# A nanobody against a histidine kinase domain, mutation by mutation

The starting design is a 123-residue nanobody that sits against the helices of its target, a signal transduction histidine kinase subgroup 2 dimerisation and phosphoacceptor domain-containing protein from unclassified Bdellovibrionales. All structures and binding effects described here are predictions, and none has been measured.

Target sequence: MNKEFEDYILAEREFLHDISNHLVVISGMTSFVQSKLEENQSIDPKYLEKLGKAVKACEKLSQAVIERRSKIKSIQ

Starting design: QVQLVETGGGLVQAGGSLRLSCAASGSTFSIHAMGWFRQAPGKEREFVATISWTEIVTYYADSVKGRFTISRDNGKNMVYLQMHSLKPEDTAIYYCAAAYGLALDNEGLYYYWGQGTQVTVSS

Residues are numbered sequentially along each chain, not by an antibody scheme. All three binding loops, the CDRs, reach the target. In CDR1, Ile31 rests against target Gln34 and Ser35. In CDR2, Ser52, Thr54, Ile56 and Val57 gather around target Glu59, while Tyr59 meets target Ile66.

In CDR3, Tyr100 lies across target Ser31, Phe32 and Ser35, and Leu102 and Leu104 both touch target Val24. The framework adds a salt bridge from Asp62 to target Lys73.

Each candidate is made from, and compared with, the best design so far, called the baseline.

## Candidate 1: Y100G

With Y100G, the nanobody is expected to be a much weaker binder. Tyr100 covers target Ser31, Phe32 and Ser35, and glycine has no side chain to do the same. The candidate cannot be placed reliably on the target, plausibly because it loses that surface and gains loop flexibility.

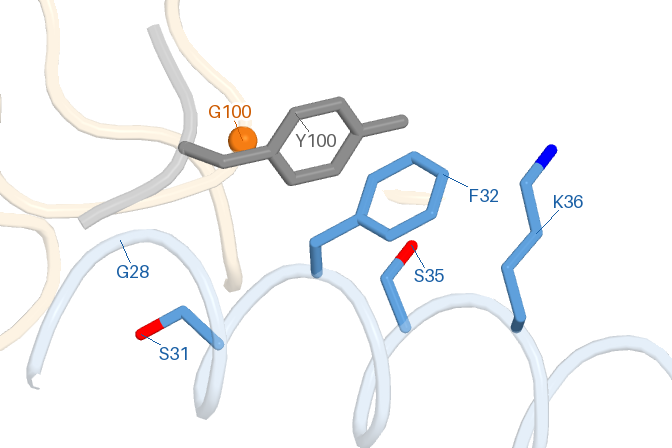
Y100G beside target Ser31, Phe32 and Ser35, with the old side chain in gray, the new residue in orange and target residues in blue. Here and below, any dashes link polar atoms that lie close in one sampled model; only those that persist from model to model count as bonds in the text.

## Candidate 2: V57A

V57A is also expected to give a much weaker binder. Val57 leans on target Glu59 and Gln63, and trimming it to alanine leaves the binding position uncertain. Its two methyl groups may be needed to fill the space between CDR2 and the helix.

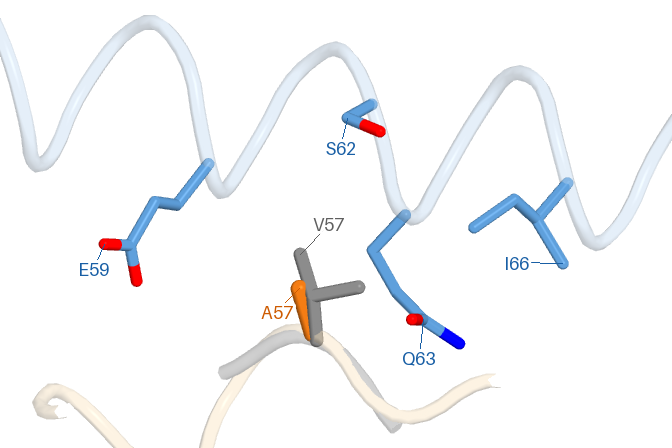
V57A, laid onto the baseline's pose, near target Glu59 and Gln63.

## Candidate 3: L102I

The L102I candidate is expected to be a stronger binder and becomes the baseline. Leu102 touches target Val24, Ser27, Glu59 and Ser62. Isoleucine trades the Val24 contact for one with target Cys58 and keeps the backbone hydrogen bond to target Ser27. Elsewhere, binder Ile31 gains a backbone hydrogen bond to target Ser31, while binder Leu104 leaves target Val24.

Leucine and isoleucine are the same size, so the gain probably comes from shape: isoleucine branches closer to the backbone.

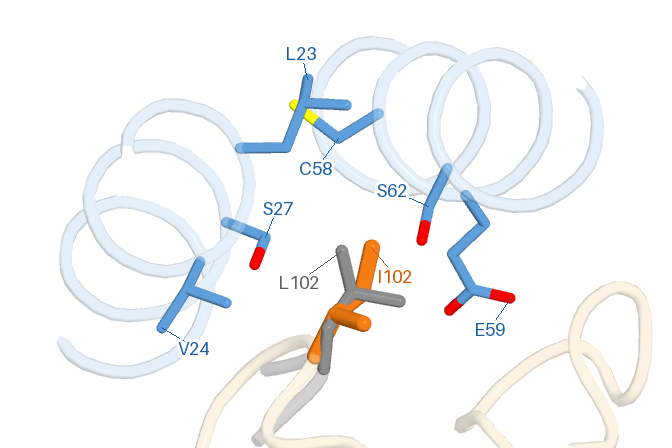
L102I among target Val24, Ser27, Cys58, Glu59 and Ser62.

## Candidate 4: I31T

Adding I31T is expected to make a stronger binder, and the baseline now carries both L102I and I31T. Ile31 rests against target Gln34 and Ser35. Threonine keeps the backbone bond to target Ser31, adds hydrogen bonds to target Ser31 and Gln34, and leans on target Val55 instead. Binder Ile102 loses touch with target Ser62.

A small branched side chain with a hydroxyl seems to suit this polar patch better than pure hydrocarbon.

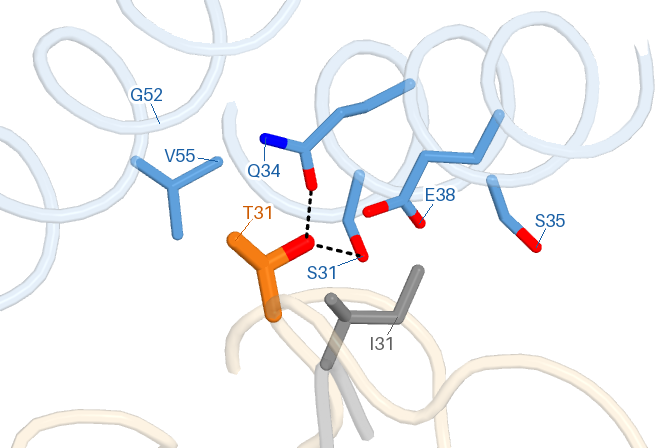
I31T with target Ser31, Gln34, Ser35 and Val55.

## Candidate 5: S52E

A much weaker binder is expected from S52E. Binder Ser52 hydrogen bonds to target Glu59, whereas glutamate would bring a larger, like-charged group to that spot. Repulsion and crowding are likely reasons why no dependable complex emerges.

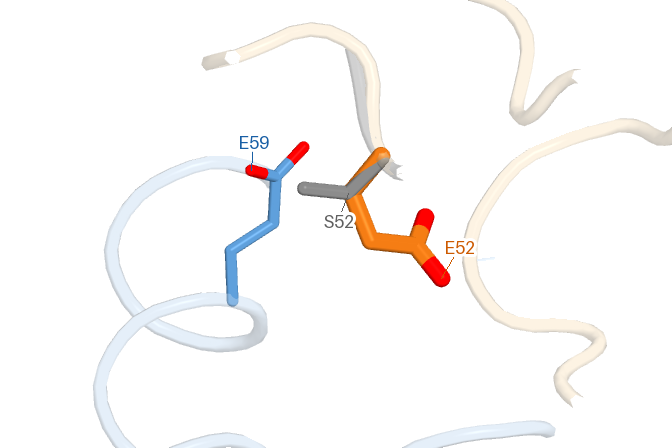
S52E, superimposed on the baseline's pose, beside target Glu59.

## Candidate 6: T54S

The T54S candidate is expected to be about as strong a binder as the baseline, which keeps Thr54. Serine preserves both the backbone and side-chain hydrogen bonds to target Glu59 and still touches target Lys56. It gives up only the packing against target Glu59, suggesting that threonine's methyl group contributes little.

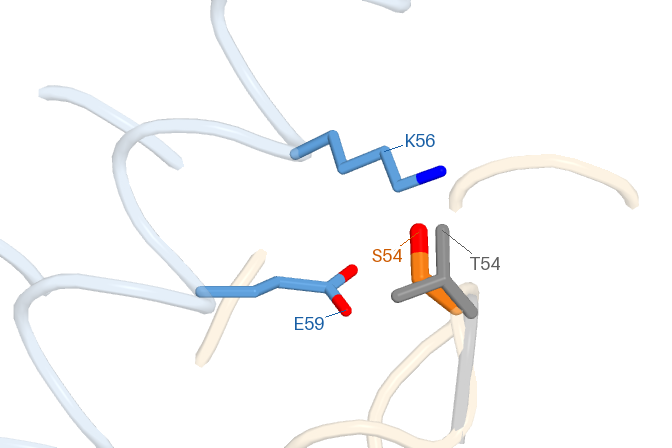
T54S next to target Lys56 and Glu59.

## Candidate 7: I56V

I56V is expected to yield a weaker binder. In the baseline, Ile56 spans target Lys56, Glu59, Lys60 and Gln63. Valine, one carbon smaller, loses both lysines, and a new contact between binder Trp53 and target Lys56 does not appear to compensate. Lysine is charged only at its tip, and its hydrocarbon stem can offer useful surface to a side chain long enough to reach it.

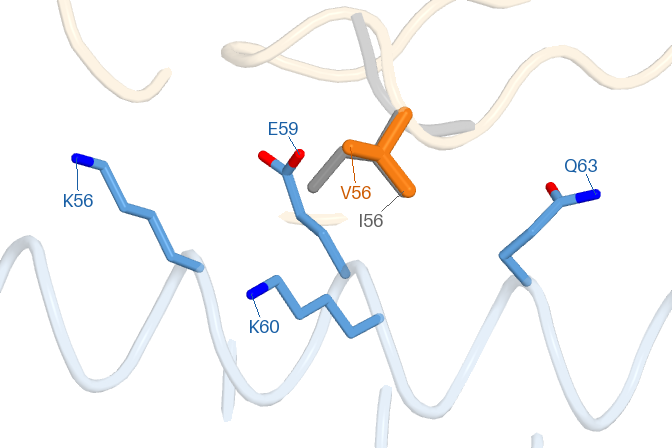
I56V with target Lys56, Glu59, Lys60 and Gln63.

## Candidate 8: T54E and V57I

Together, T54E and V57I are expected to produce a much weaker binder. Binder Thr54 hydrogen bonds to target Glu59, and binder Val57 sits against target Glu59 and Gln63; their replacements cannot be located with confidence. Glutamate may repel the target's carboxylate, and isoleucine may crowd the helix, but the two effects cannot be separated.

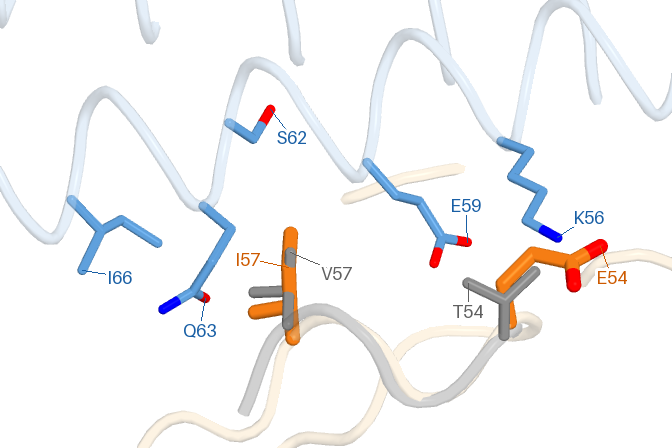
T54E and V57I near target Lys56, Glu59 and Gln63.

## Candidate 9: T31Y and S52K

The candidate carrying T31Y and S52K is expected to be a much weaker binder. It replaces two small hydrogen-bonding residues, Thr31 at target Ser31 and Gln34 and Ser52 at target Glu59, and has no trustworthy binding geometry. Lysine could in principle pair with glutamate, but added bulk at either position may outweigh that attraction.

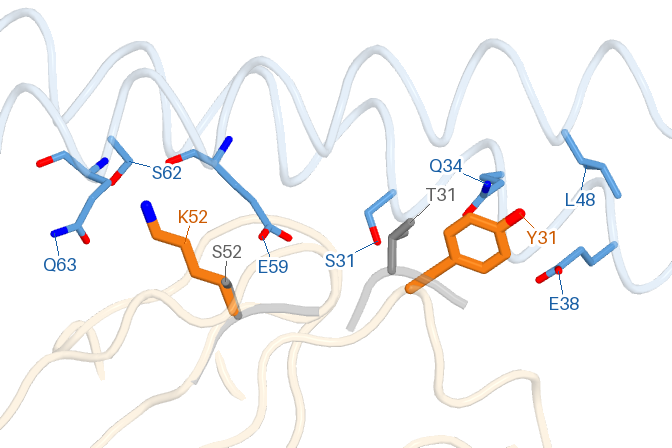
T31Y and S52K, laid onto the baseline's pose, with target Ser31, Gln34 and Glu59.

## Candidate 10: I102Q

After I102Q, the design is expected to be a much weaker binder. Binder Ile102 nestles among target Ser27, Cys58 and Glu59, while the glutamine version finds no convincing fit. A flexible side chain ending in a polar amide is probably a poor substitute for compact hydrocarbon here.

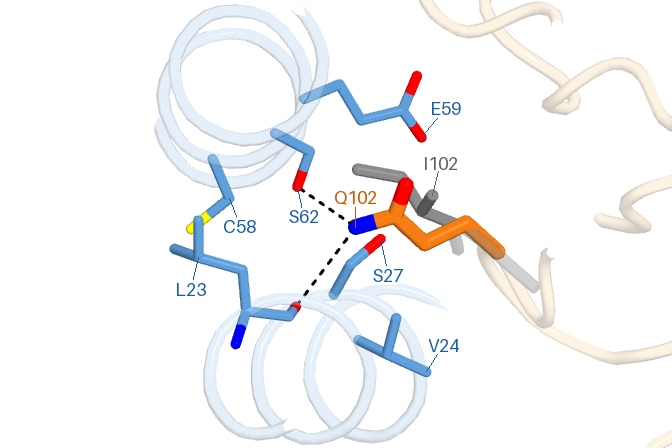
I102Q among target Ser27, Cys58 and Glu59.

## Candidate 11: W53T and E55K

Pairing W53T with E55K is expected to give a weaker binder. Binder Trp53 covers target Gly52 and Val55. Threonine loses these contacts, though it keeps the backbone bond to target Glu59 and adds another hydrogen bond there. Binder position 55 only grazes target Glu59, whichever charge it carries.

Farther away, binder Ile102 regains target Ser62, but binder Thr31 loses its hydrogen bonds to target Ser31 and Gln34. The losses may outweigh the gains, though neither mutation can be blamed alone.

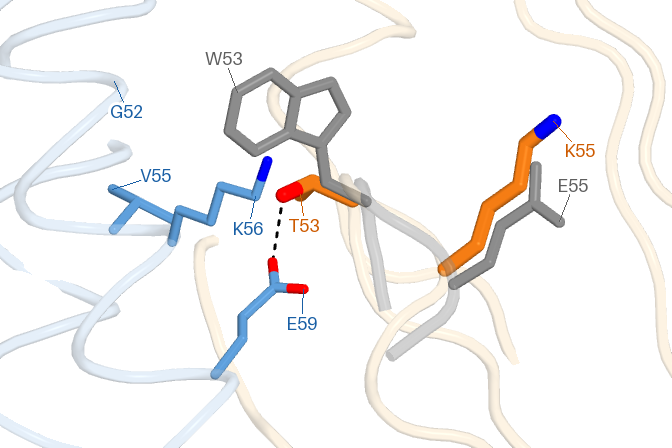
W53T and E55K with target Gly52, Val55 and Glu59.

## Candidate 12: Y100D

Y100D is expected to make the nanobody a much weaker binder. In this baseline, Tyr100 lies over target Gly28, Ser31, Phe32 and Ser35. With aspartate the placement becomes unreliable, presumably because a short, charged group covers little of this patch and is costly to remove from water.

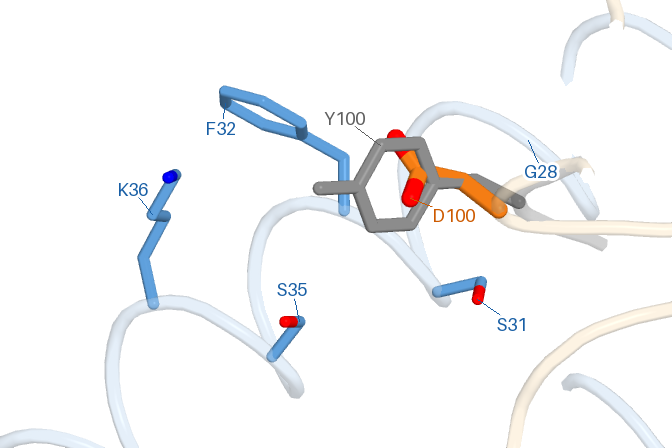
Y100D, superimposed on the baseline's pose, near target Gly28, Ser31, Phe32 and Ser35.

## Candidate 13: Y100R

Y100R likewise leads to what is expected to be a much weaker binder. Arginine is long and has a flat tip, yet no credible arrangement replaces the tyrosine's contacts around target Gly28 and Phe32. Taken with glycine and aspartate, this suggests that the site favors an uncharged aromatic ring and that length is not enough.

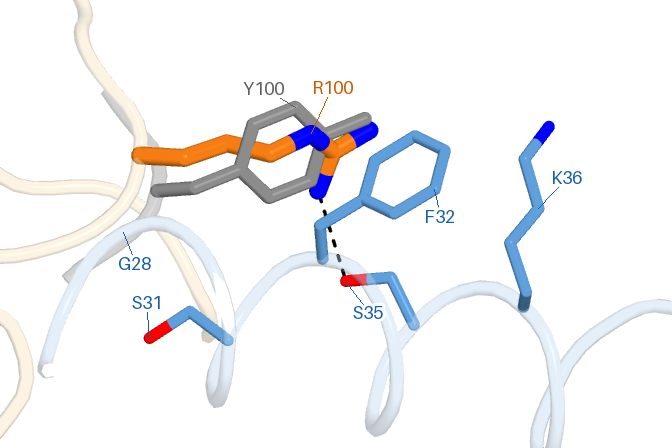
Y100R beside target Gly28, Ser31, Phe32 and Ser35.

## Candidate 14: I56F

The I56F candidate is expected to be a much weaker binder. Isoleucine fits against target Lys56, Glu59, Lys60 and Gln63, whereas phenylalanine leaves the complex poorly defined. Valine appears too short here and a rigid ring too bulky, so fit seems to matter beyond hydrophobicity.

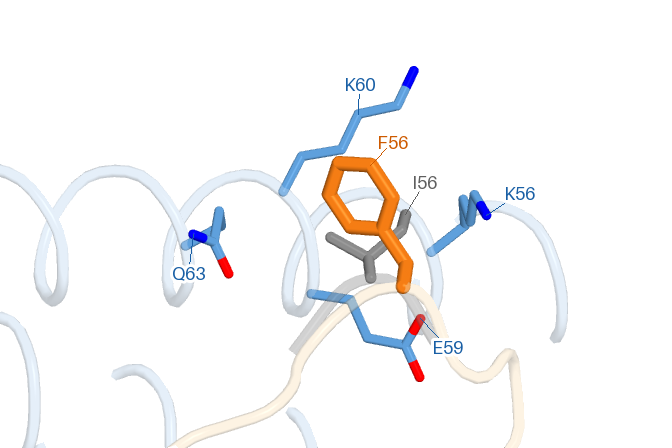
I56F among target Lys56, Glu59, Lys60 and Gln63.

## Candidate 15: T54G and I102V

Combining T54G with I102V is expected to give a much weaker binder. Of binder Thr54's contacts with target Lys56 and Glu59, glycine retains only the backbone bond to Glu59. Binder Val102 still holds target Ser27 and Glu59 but no longer reaches target Cys58.

Binder Thr31 also loses its side-chain bonds to target Ser31 and Gln34, while binder Trp53 picks up target Lys56. Contacts thin out in all three loops, and either mutation could be responsible.

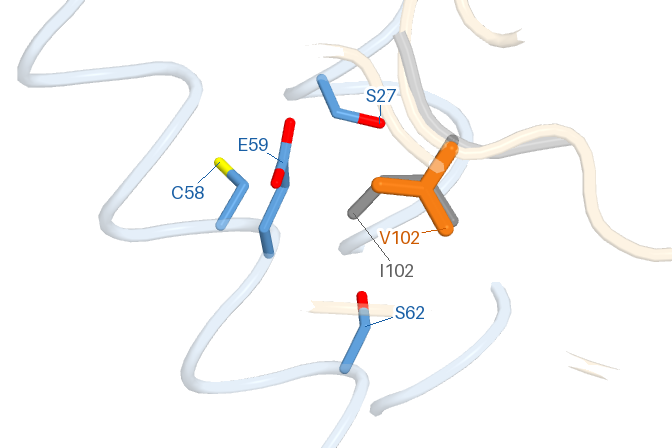
I102V with target Ser27, Cys58, Glu59 and Ser62.

## Candidate 16: S52D

With S52D, a much weaker binder is expected. Aspartate replaces the hydroxyl that bonds to target Glu59 with a carboxylate, and the nanobody's position becomes uncertain. Shortening the acid relative to S52E brings no rescue, which is consistent with charge repulsion and the loss of a hydrogen-bond donor.

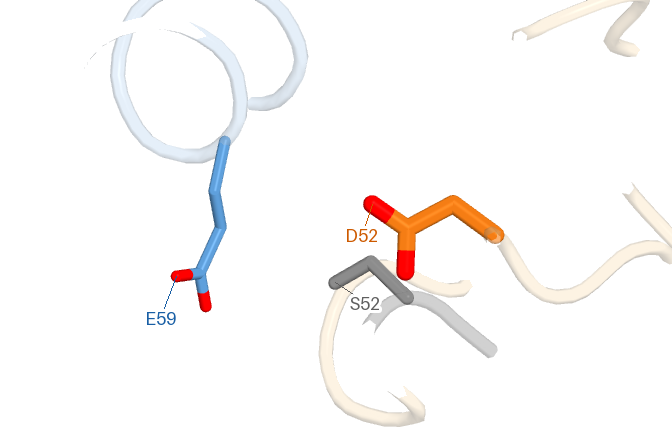
S52D beside target Glu59.

## Candidate 17: W53Q and T54S

The candidate with W53Q and T54S is expected to be a stronger binder and becomes the baseline. Binder Gln53 keeps tryptophan's contact with target Val55 and its backbone bond to target Glu59, leaves target Gly52, and adds a hydrogen bond to target Gln34. Binder Ser54 loses target Lys56 and retains only its backbone bond to target Glu59.

Binder Thr31 gives up its hydrogen bonds to target Ser31 and Gln34 and now touches target Ser35. Binder Ile102 and Leu104 gain target Ser62 and Ile66, respectively. Because T54S alone makes little difference on the same baseline, W53Q is the likelier source of the gain, although the two may cooperate.

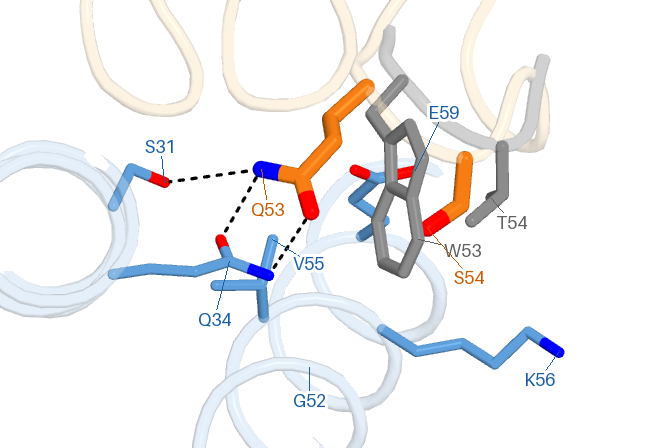
W53Q and T54S with target Gln34, Val55, Lys56 and Glu59.

## The design with I31T, W53Q, T54S and L102I

Candidate 17 is the best design overall: QVQLVETGGGLVQAGGSLRLSCAASGSTFSTHAMGWFRQAPGKEREFVATISQSEIVTYYADSVKGRFTISRDNGKNMVYLQMHSLKPEDTAIYYCAAAYGIALDNEGLYYYWGQGTQVTVSS

It is expected to be a much stronger binder than the starting design, and its interface is predicted with moderate confidence. Unmutated residues also take part: binder Thr28 hydrogen bonds to target Ser35, binder Gly101 makes a backbone bond to target Ser31, and binder Leu109 touches target Val24. The starting salt bridge to target Lys73 is absent.

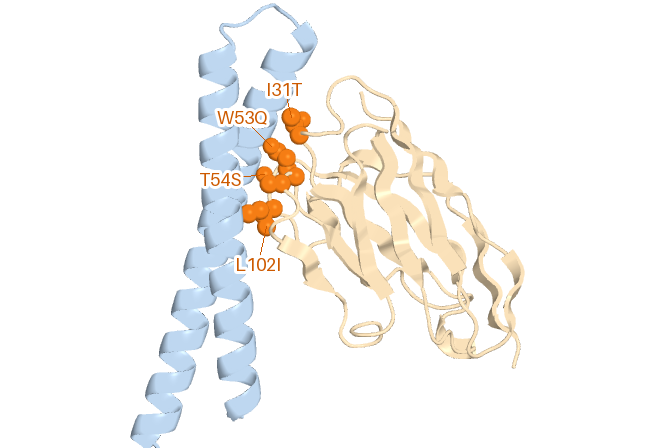
The whole complex, with the target in pale blue, the binder in pale orange and the side chains that differ from the start as orange spheres.

## What this target wants from a binder

The predictions favor a CDR2 that surrounds target Glu59 with hydrogen bonds from uncharged groups: serine at binder position 52, the backbone at 53, and serine or threonine at 54. Beside these, they favor closely fitted aliphatic side chains, Ile56 and Val57. In CDR3, they favor the ring of Tyr100 over target Gly28 and Phe32, and Ile102 reaching target Cys58.

Near target Gln34, the preference is for neutral polar residues, binder Thr31 and Gln53, the latter tested only alongside Ser54. Their hydrogen bonds matter less certainly than their overall fit, since those of Thr31 disappear in the best design.

The predictions argue against acids facing target Glu59, glycine or charged residues at binder position 100, glutamine at 102, alanine at 57, and either valine or phenylalanine at 56. Bulky residues at 31 and 52 also fare poorly when introduced together.